Engineer: The target is a bacterial HTH cro/C1-type domain-containing protein, possibly just one domain of it: MVDFYEYSTPELVRLLGERFKEYRIRCNLTQKDVSEQSGIGLTTIHKFENGTAGNISLSTFIVLLKVVGQINEIDHVLPELPESPYQMRREDRKAQRVRHTK

The starting binder is a nanobody: QVQLVETGGGLVQPGGSLRLSCTASGFTSNPPFMHWVRQAPGKGLEWLSGINVYVGFTFYADSVKGRFTISRDNAKNTLYLQMNSLQPDDTAVYFCAKGWTAGPGLNYDYWGQGTQVTVSS

Predicted structure:
């Protein structure tokens, strides 16, 4: 079981690069294919995958997720928060005001 | 559940044009690669073209490059194949497919039922 709190930011970036390589290979894509499909430089992709980049821009990471069909996983990273109880109470009060008792 | 439904097939004269449509339902955009594949009478499956639905990058078999154009309308969840300069050897059943691989491997997860295209005088 992986505890991500034990990882530094550079270690997490390296982990994501290594995982991206696995997804790229599953898609039967070369690094060149990814570069052509994404517009991202080949050197950037290579450094990300081999753990030497140190960082990656958020926009670049998002495009890479799209190339390998993983963009929907963003919903698990920062999921939409549920409606607050205050907002639900306002909706309930509005419905009670317009609701007929019979 | 998940479905791919092709439309737009028919009879066309040599040199003519035709646009096929493939409507996808029950999908969340994954798997991300959509493809057109055809099967001529008595022949095996032939991969024609593919697209990554997230980034819009397209791929073509050499046999159709310049004559066929793949595209998609994300709002309608519909894939298109514009076919120009059709010849009798383009006669085939045309299938829409969706999968996790970008290339012509034909190992796709979902397939439509196909639509017949006949090019004849």
């Amino acid at each position: 079981m992986v505890d991500f709190y034990e990882y530094s930011t550079p270690e997490l970036v390296r982990l994501l690069g290594e995982r991206f390589k696995e997804y790229r290979i599953r898609c039967n894509l070369t690094q060149k294919d990814v570069s052509e499909q994404s517009g991202i430089g080949l050197t950037t992709i290579h450094k990300f995958e081999n753990g030497t980049a140190g960082n990656i821009s958020l926009s670049t990471f998002i495009v890479l997720l799209k190339v390998v069909g993983q963009i929907n996983e963003i919903d698990h990273v920062l999921p939409e928060l549920p409606e607050s109880p205050y907002q639900m109470r306002r909706e309930d009060r509005k419905a009670q005001r317009v609701r007929h008792t019979k | 559940q998940v479905q791919l439904v092709e439309t737009g097939g028919g009879l066309v004269q040599p040199g003519g044009s035709l646009r096929l449509s493939c409507t996808a339902s029950g999908f969340t955009s994954n798997p991300p690669f959509m493809h057109w594949v055809r099967q001529a009478p008595g022949k095996g499956l032939e991969w024609l073209s593919g697209i990554n639905v997230y980034v819009g990058f397209t791929f073509y078999a050499d046999s159709v490059k310049g004559r066929f154009t793949i595209s998609r309308d994300n709002a309608k969840n519909t894939l298109y194949l514009q076919m120009n300069s059709l010849q009798p050897d383009d006669t085939a059943v045309y299938f829409c497919a969706k999968g996790w691989t970008a290339g012509p491997g034909l190992n796709y997860d979902y397939w439509g039922q196909g639509t017949q295209v006949t090019v004849s005088s």

How does it sit on the target?

Analyst: Every structure here, and every gain, loss or tie, is a computational estimate rather than a measurement. Numbering is sequential along each chain, with no antibody scheme.

In the binder's CDR1, Asn30 hydrogen-bonds to the backbone of target Gly69, Pro32 rests on that same loop residue, and Phe33 lies against target Cys27. In CDR2, Asn52 hydrogen-bonds to the target's Gln37 and Val67 backbone, both in helices. Binder Tyr54 covers target Lys66, Gly69 and Ile71, binder Phe57 meets target Glu36 and Gln37, and binder Phe59 also leans on that glutamine. In CDR3, Trp100 sits against target Arg26 and Gly69, Thr101 against target Cys27 and Asn28, and Ala102 shares a backbone-to-backbone hydrogen bond with target Cys27. This design is the first baseline.

Engineer: Is the binder variant with Phe57 to Leu and Thr101 to Glu predicted to lose binding strength?

Analyst: Yes, the pair is predicted to be deleterious. The old side chains meet target Glu36, Gln37, Cys27 and Asn28, but the variant cannot be placed reliably, so its contacts are unknown. Either the lost ring or the added charge could be responsible.

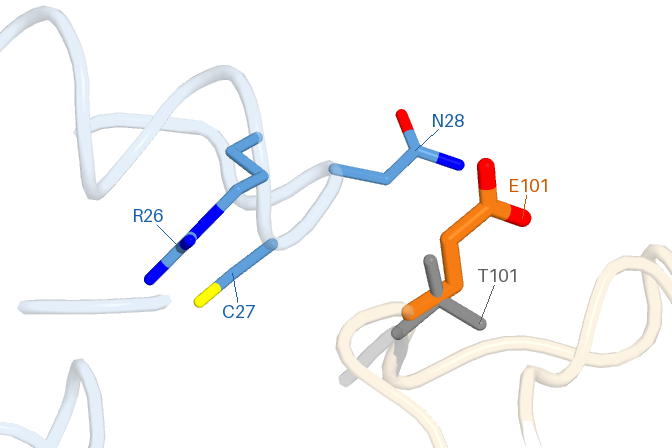
Binder Thr101 to Glu, with the old side chain gray, the new one orange, and target Arg26, Cys27 and Asn28 blue. Here and below, any dashes link polar atoms that lie close in one sampled model; the text counts only contacts that most of the models share.

Engineer: Weaker or stronger: the binder with Asn30 to Ile and Phe59 to Arg?

Analyst: Much weaker, by prediction, and with no dependable pose. An isoleucine side chain cannot hydrogen-bond to target Gly69, and arginine puts a flexible, charged group where a ring meets target Gln37. Their effects cannot be separated.

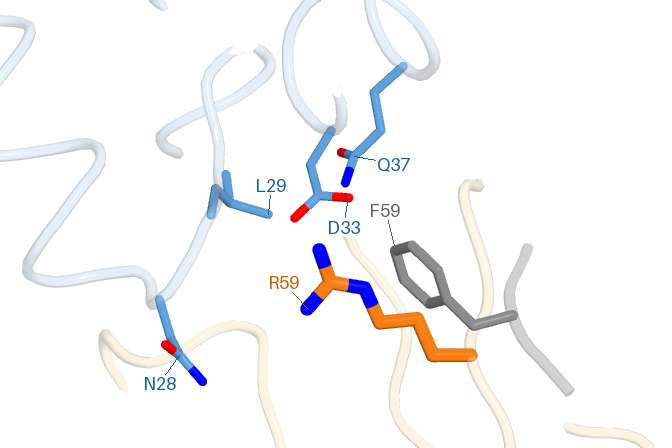
Binder Phe59 to Arg, with target Asn28, Leu29, Asp33 and Gln37.

Engineer: Do Thr28 to Ser, in CDR1, and Asn52 to Asp weaken or strengthen binding?

Analyst: They greatly weaken predicted binding and leave the pose uncertain. Binder Thr28 only grazes target Asn72, whereas binder Asn52 bonds to target Gln37 and Val67. Aspartate keeps the shape but trades a hydrogen-bond donor for a negative charge, making it the likelier, though unproven, cause.

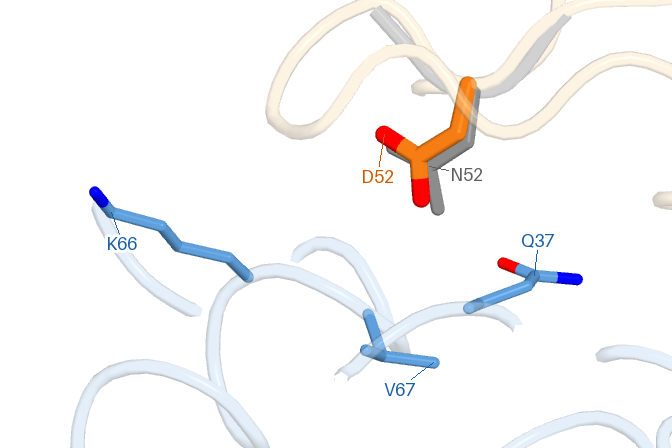
Binder Asn52 to Asp, overlaid on the baseline pose, with target Gln37, Lys66 and Val67.

Engineer: Is Asn52 to Gln, by itself, deleterious?

Analyst: Yes, it lowers predicted binding, and no clear pose emerges. Glutamine keeps the amide but adds a methylene, which suggests that bridging target Gln37 and Val67 depends on reach as well as chemistry.

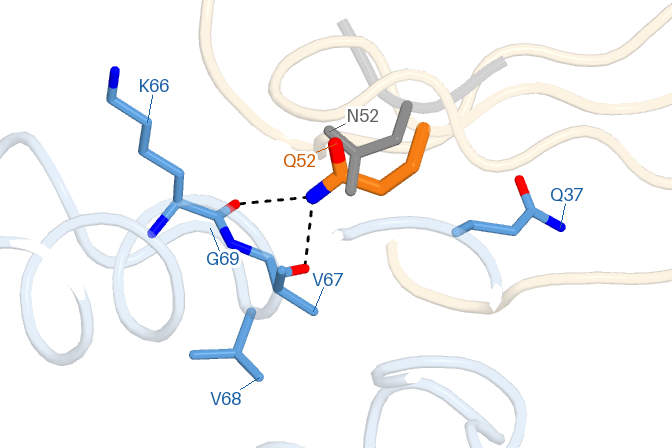
Binder Asn52 to Gln, with target Gln37 and Lys66 through Gly69.

Engineer: Is the binder weaker or stronger with Asn30 to Ser and, in CDR2, Val55 to Phe?

Analyst: Far weaker in the predictions, with its placement unresolved. Serine may be too short to reach target Gly69. Binder Val55 only skims target Gln37, Lys66 and Val67, but a large ring could crowd them. Either edit could account for the loss.

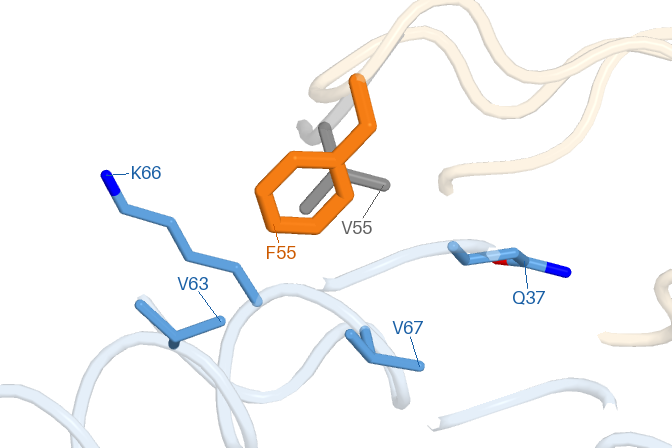
Binder Val55 to Phe, with target Gln37, Val63, Lys66 and Val67.

Engineer: Does Phe33 to Ile weaken or strengthen binding?

Analyst: It sharply weakens computed binding. The original ring lies against target Cys27, while the variant has no trustworthy pose. Both side chains are hydrophobic, so the ring's reach or flat shape probably matters.

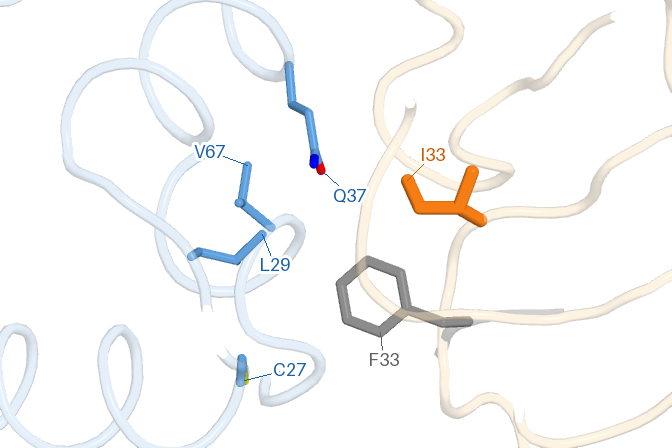
Binder Phe33 to Ile, with target Cys27, Leu29, Gln37 and Val67.

Engineer: Is Thr101 to Ser deleterious to binding?

Analyst: No, it is predicted to be advantageous. Threonine rests against target Cys27 and Asn28, whereas serine hydrogen-bonds to that asparagine, in a loop. Removing the methyl may let the hydroxyl turn toward its partner. Although binder Phe59 loses its close fit on target Gln37, this variant becomes the baseline.

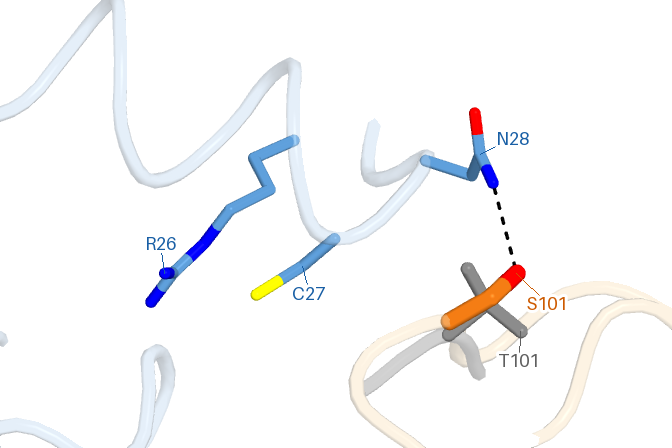
Binder Thr101 to Ser, with target Arg26, Cys27 and Asn28.

Engineer: Weaker or stronger: that baseline with Phe33 to Met and, in CDR3, Gly103 to Arg?

Analyst: Weaker, as modelled. Glycine hardly reaches target Cys27 and Asn28, while arginine lies against the latter and forms a salt bridge with target Asp33. Methionine, however, gives up target Cys27 and only brushes target Leu29 and Val67. Losing the ring may outweigh the salt bridge, though arginine could carry its own cost.

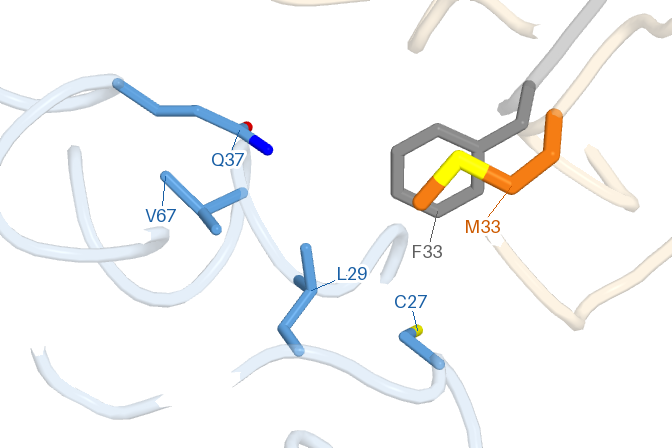
Binder Phe33 to Met, with target Cys27, Leu29, Gln37 and Val67.

Engineer: Does Ser29 to Ala, in CDR1, weaken or strengthen binding?

Analyst: Neither; predicted binding is about steady. Serine's faint touch on target Asn72 gives way to no lasting contact, so the hydroxyl seems to contribute little. The edit is not carried forward.

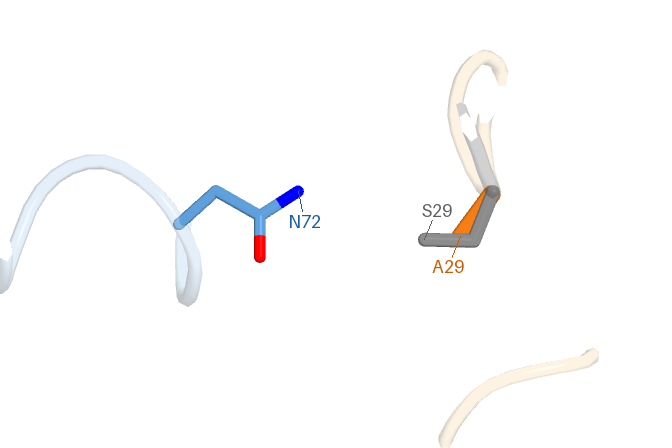
Binder Ser29 to Ala, with target Asn72.

Engineer: Are Tyr54 to Phe and Ser101 to Gly deleterious together?

Analyst: Yes, severely so in the predictions, and the binding geometry is uncertain. Each removes a hydroxyl, one from the ring over target Lys66, Gly69 and Ile71, the other from the residue bonded to target Asn28. Glycine may also loosen CDR3, but neither edit can be singled out.

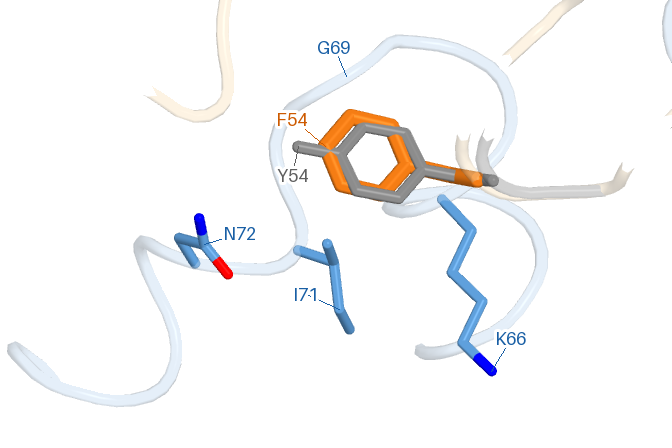
Binder Tyr54 to Phe, with target Lys66, Gly69, Ile71 and Asn72.

Engineer: Weaker or stronger: the binder with Pro32 to Tyr and Gly103 to Thr?

Analyst: It is expected to be much weaker, and it finds no convincing pose. Tyrosine may be too bulky where proline meets target Gly69. Threonine could restrict a turn where glycine passes target Cys27 and Asn28. Both explanations are tentative.

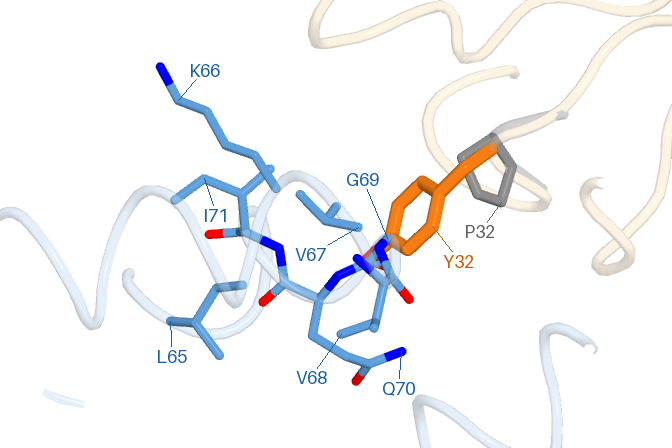
Binder Pro32 to Tyr, overlaid on the baseline pose, with target Leu65 through Ile71.

Engineer: Does Asn52 to Trp weaken or strengthen binding?

Analyst: It weakens modelled binding by a wide margin, leaving no reliable contacts to read. A bulky indole probably cannot replace the small amide between target Gln37 and Val67, in keeping with the loss from glutamine.

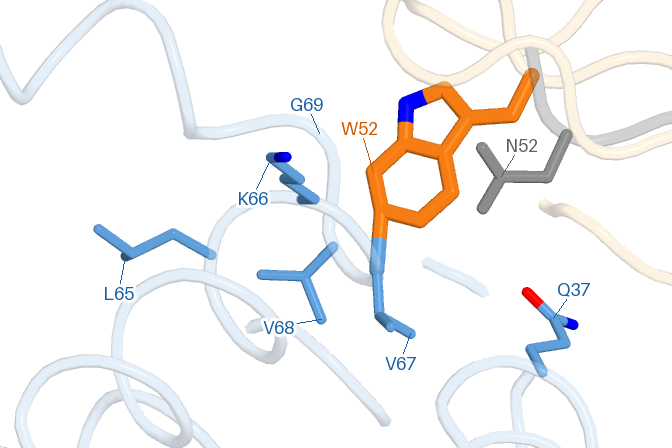
Binder Asn52 to Trp, with target Gln37 and Leu65 through Gly69.

Engineer: Is Gly103 to Phe deleterious on its own?

Analyst: Yes, predicted binding falls. The ring settles against target Asn28, which glycine only grazes, and binder Val55 gains contact with target Val67. These contacts do not explain the loss. CDR3 may need glycine's backbone freedom, which would also fit the arginine and threonine variants.

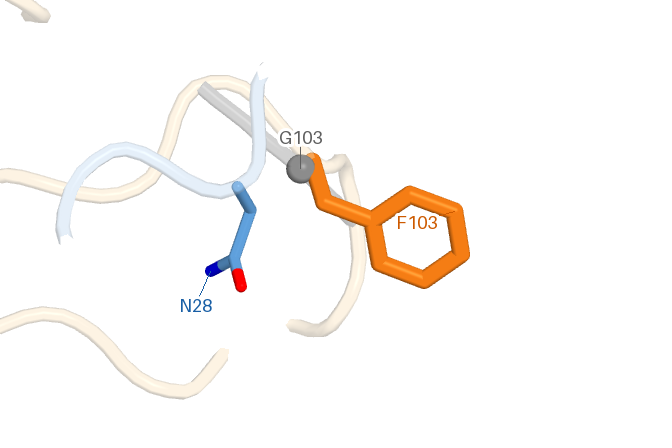
Binder Gly103 to Phe, with target Asn28.

Engineer: Is the binder weaker or stronger with Tyr54 to Met and Phe59 to Asn?

Analyst: Neither; it is predicted to bind about as well, and the baseline stands. Methionine keeps target Lys66 and Ile71 but loses Gly69, and asparagine gives up an already marginal touch on target Gln37. Binder Val55 gains target Val67, while binder Trp100 loses target Gly69. Methionine seems a workable hydrophobic substitute here, and the ring at binder position 59 looks dispensable.

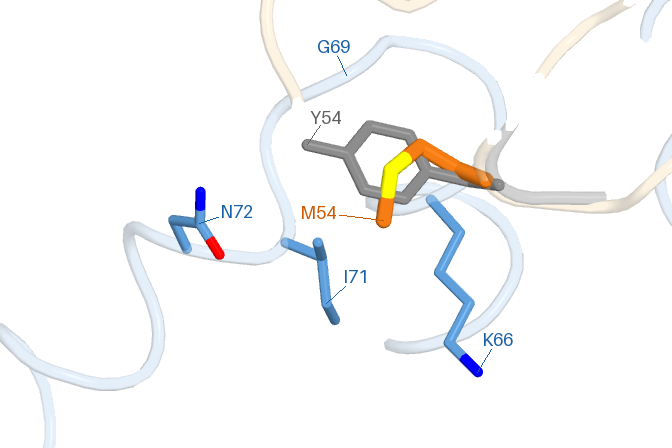
Binder Tyr54 to Met, with target Lys66, Gly69, Ile71 and Asn72.

Engineer: Does Phe57 to Asn weaken or strengthen binding?

Analyst: It weakens predicted binding greatly. Phenylalanine spans target Glu36 and Gln37, while asparagine reaches only the glutamine. Even polar residues have nonpolar carbon stems, and a broad ring probably covers this stretch of helix better than a small amide.

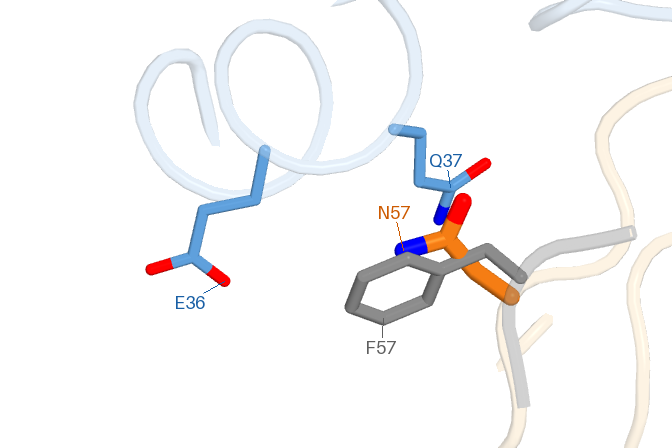
Binder Phe57 to Asn, with target Glu36 and Gln37.

Engineer: Is combining Asn52 to Gln with Tyr54 to Met deleterious?

Analyst: Yes, computed binding drops. Glutamine hydrogen-bonds to the backbones of target Lys66 and Val67 but loses target Gln37, and methionine retains only target Ile71. Since glutamine also fares worse alone, the displaced amide plausibly contributes.

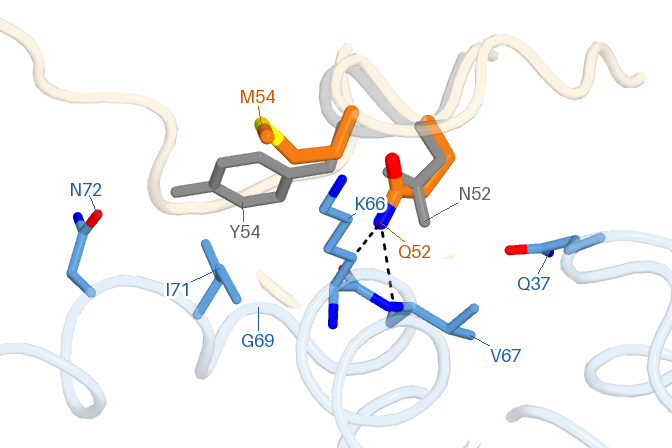
Binder Asn52 to Gln and Tyr54 to Met, with target Gln37, Lys66, Val67, Gly69 and Ile71.

Engineer: Weaker or stronger: the binder with Pro31 to Glu in CDR1 and Asn107 to Asp in CDR3?

Analyst: Much stronger, by prediction, and both edits join the baseline. Neither old residue has a lasting target contact; the glutamate has none either, and the aspartate just brushes target Asn28. Elsewhere, binder Asn30 switches its hydrogen bond from the target's Gly69 backbone to target Asn72, and binder Phe33 gains target Leu29. Replacing proline may let CDR1 resettle, or the added negative charge may help. Direct contacts do not explain the gain, and neither edit can take the credit alone.

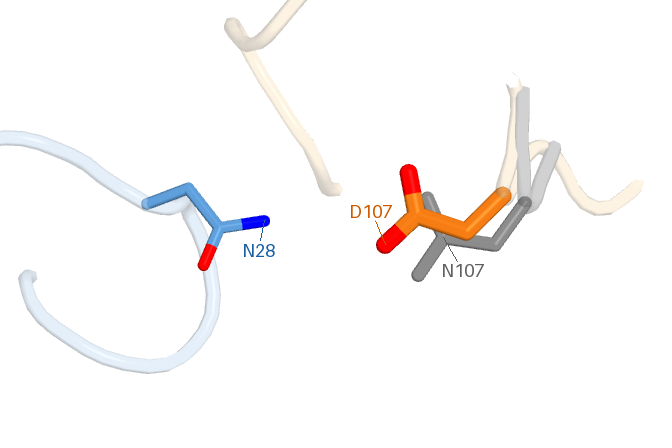
Binder Asn107 to Asp, with target Asn28.

Engineer: Does Ala102 to Val weaken or strengthen binding?

Analyst: It weakens predicted binding. Both residues make the backbone hydrogen bond with target Cys27 and rest against target Leu29, so the contacts offer no explanation. Valine's branching may strain a close fit.

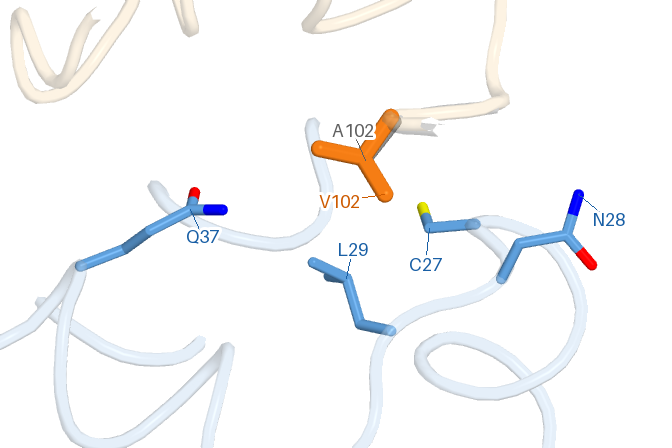
Binder Ala102 to Val, with target Cys27, Asn28, Leu29 and Gln37.

Engineer: Is Ser101 to His deleterious?

Analyst: Yes, it is expected to bind less well. Histidine exchanges serine's hydrogen bond to target Asn28 for one to the backbone of target Arg26. The original partner, or serine's small size, apparently suits this spot better.

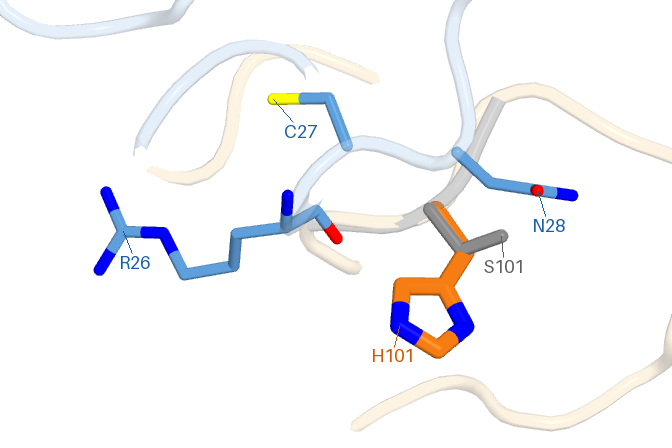
Binder Ser101 to His, with target Arg26, Cys27 and Asn28.

Engineer: Which design comes out best overall?

Analyst: The one carrying Thr101 to Ser, Pro31 to Glu and Asn107 to Asp. It is predicted to bind far better than the start, with a confidently modelled interface: QVQLVETGGGLVQPGGSLRLSCTASGFTSNEPFMHWVRQAPGKGLEWLSGINVYVGFTFYADSVKGRFTISRDNAKNTLYLQMNSLQPDDTAVYFCAKGWSAGPGLDYDYWGQGTQVTVSS

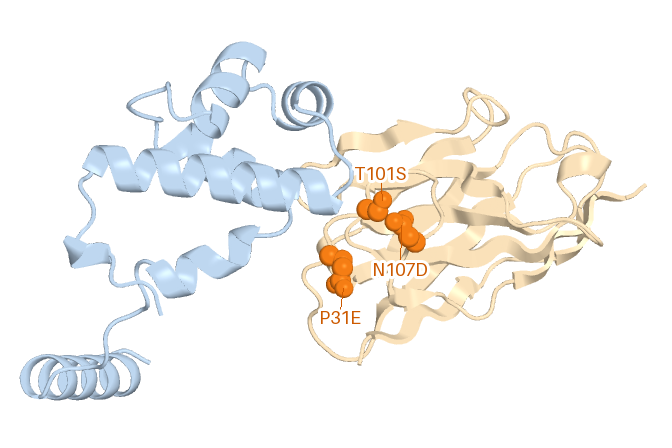
The final complex, with the target pale blue, the binder pale orange and the side chains that differ from the start as orange spheres.

Engineer: What does this target want from a binder?

Analyst: The predictions favor broad rings combined with short, well-placed hydrogen-bonding groups. The clearest cases for rings are binder Phe33, over target Cys27 and Leu29, and binder Phe57, over target Glu36 and Gln37. For hydrogen bonds, they favor binder Asn52 between the target's Gln37 and Val67 backbone, binder Ser101 at target Asn28, and a compact binder Ala102 against the target's Cys27 backbone. Binder Gly103 is best left small, and binder Glu31 and Asp107 are favored as a pair despite making little contact.

Binder Asn30, Pro32, Val55 and Trp100 also form the interface, though no variant isolates their contributions. Binder Tyr54 covers the patch around target Lys66 and Ile71, where methionine can serve in one pairing, and binder positions 29 and 59 show some tolerance.

The predictions argue against lengthening or enlarging binder Asn52, removing the rings at binder positions 33 and 57, and adding bulk at binder positions 101 to 103, even when a larger side chain makes a new contact.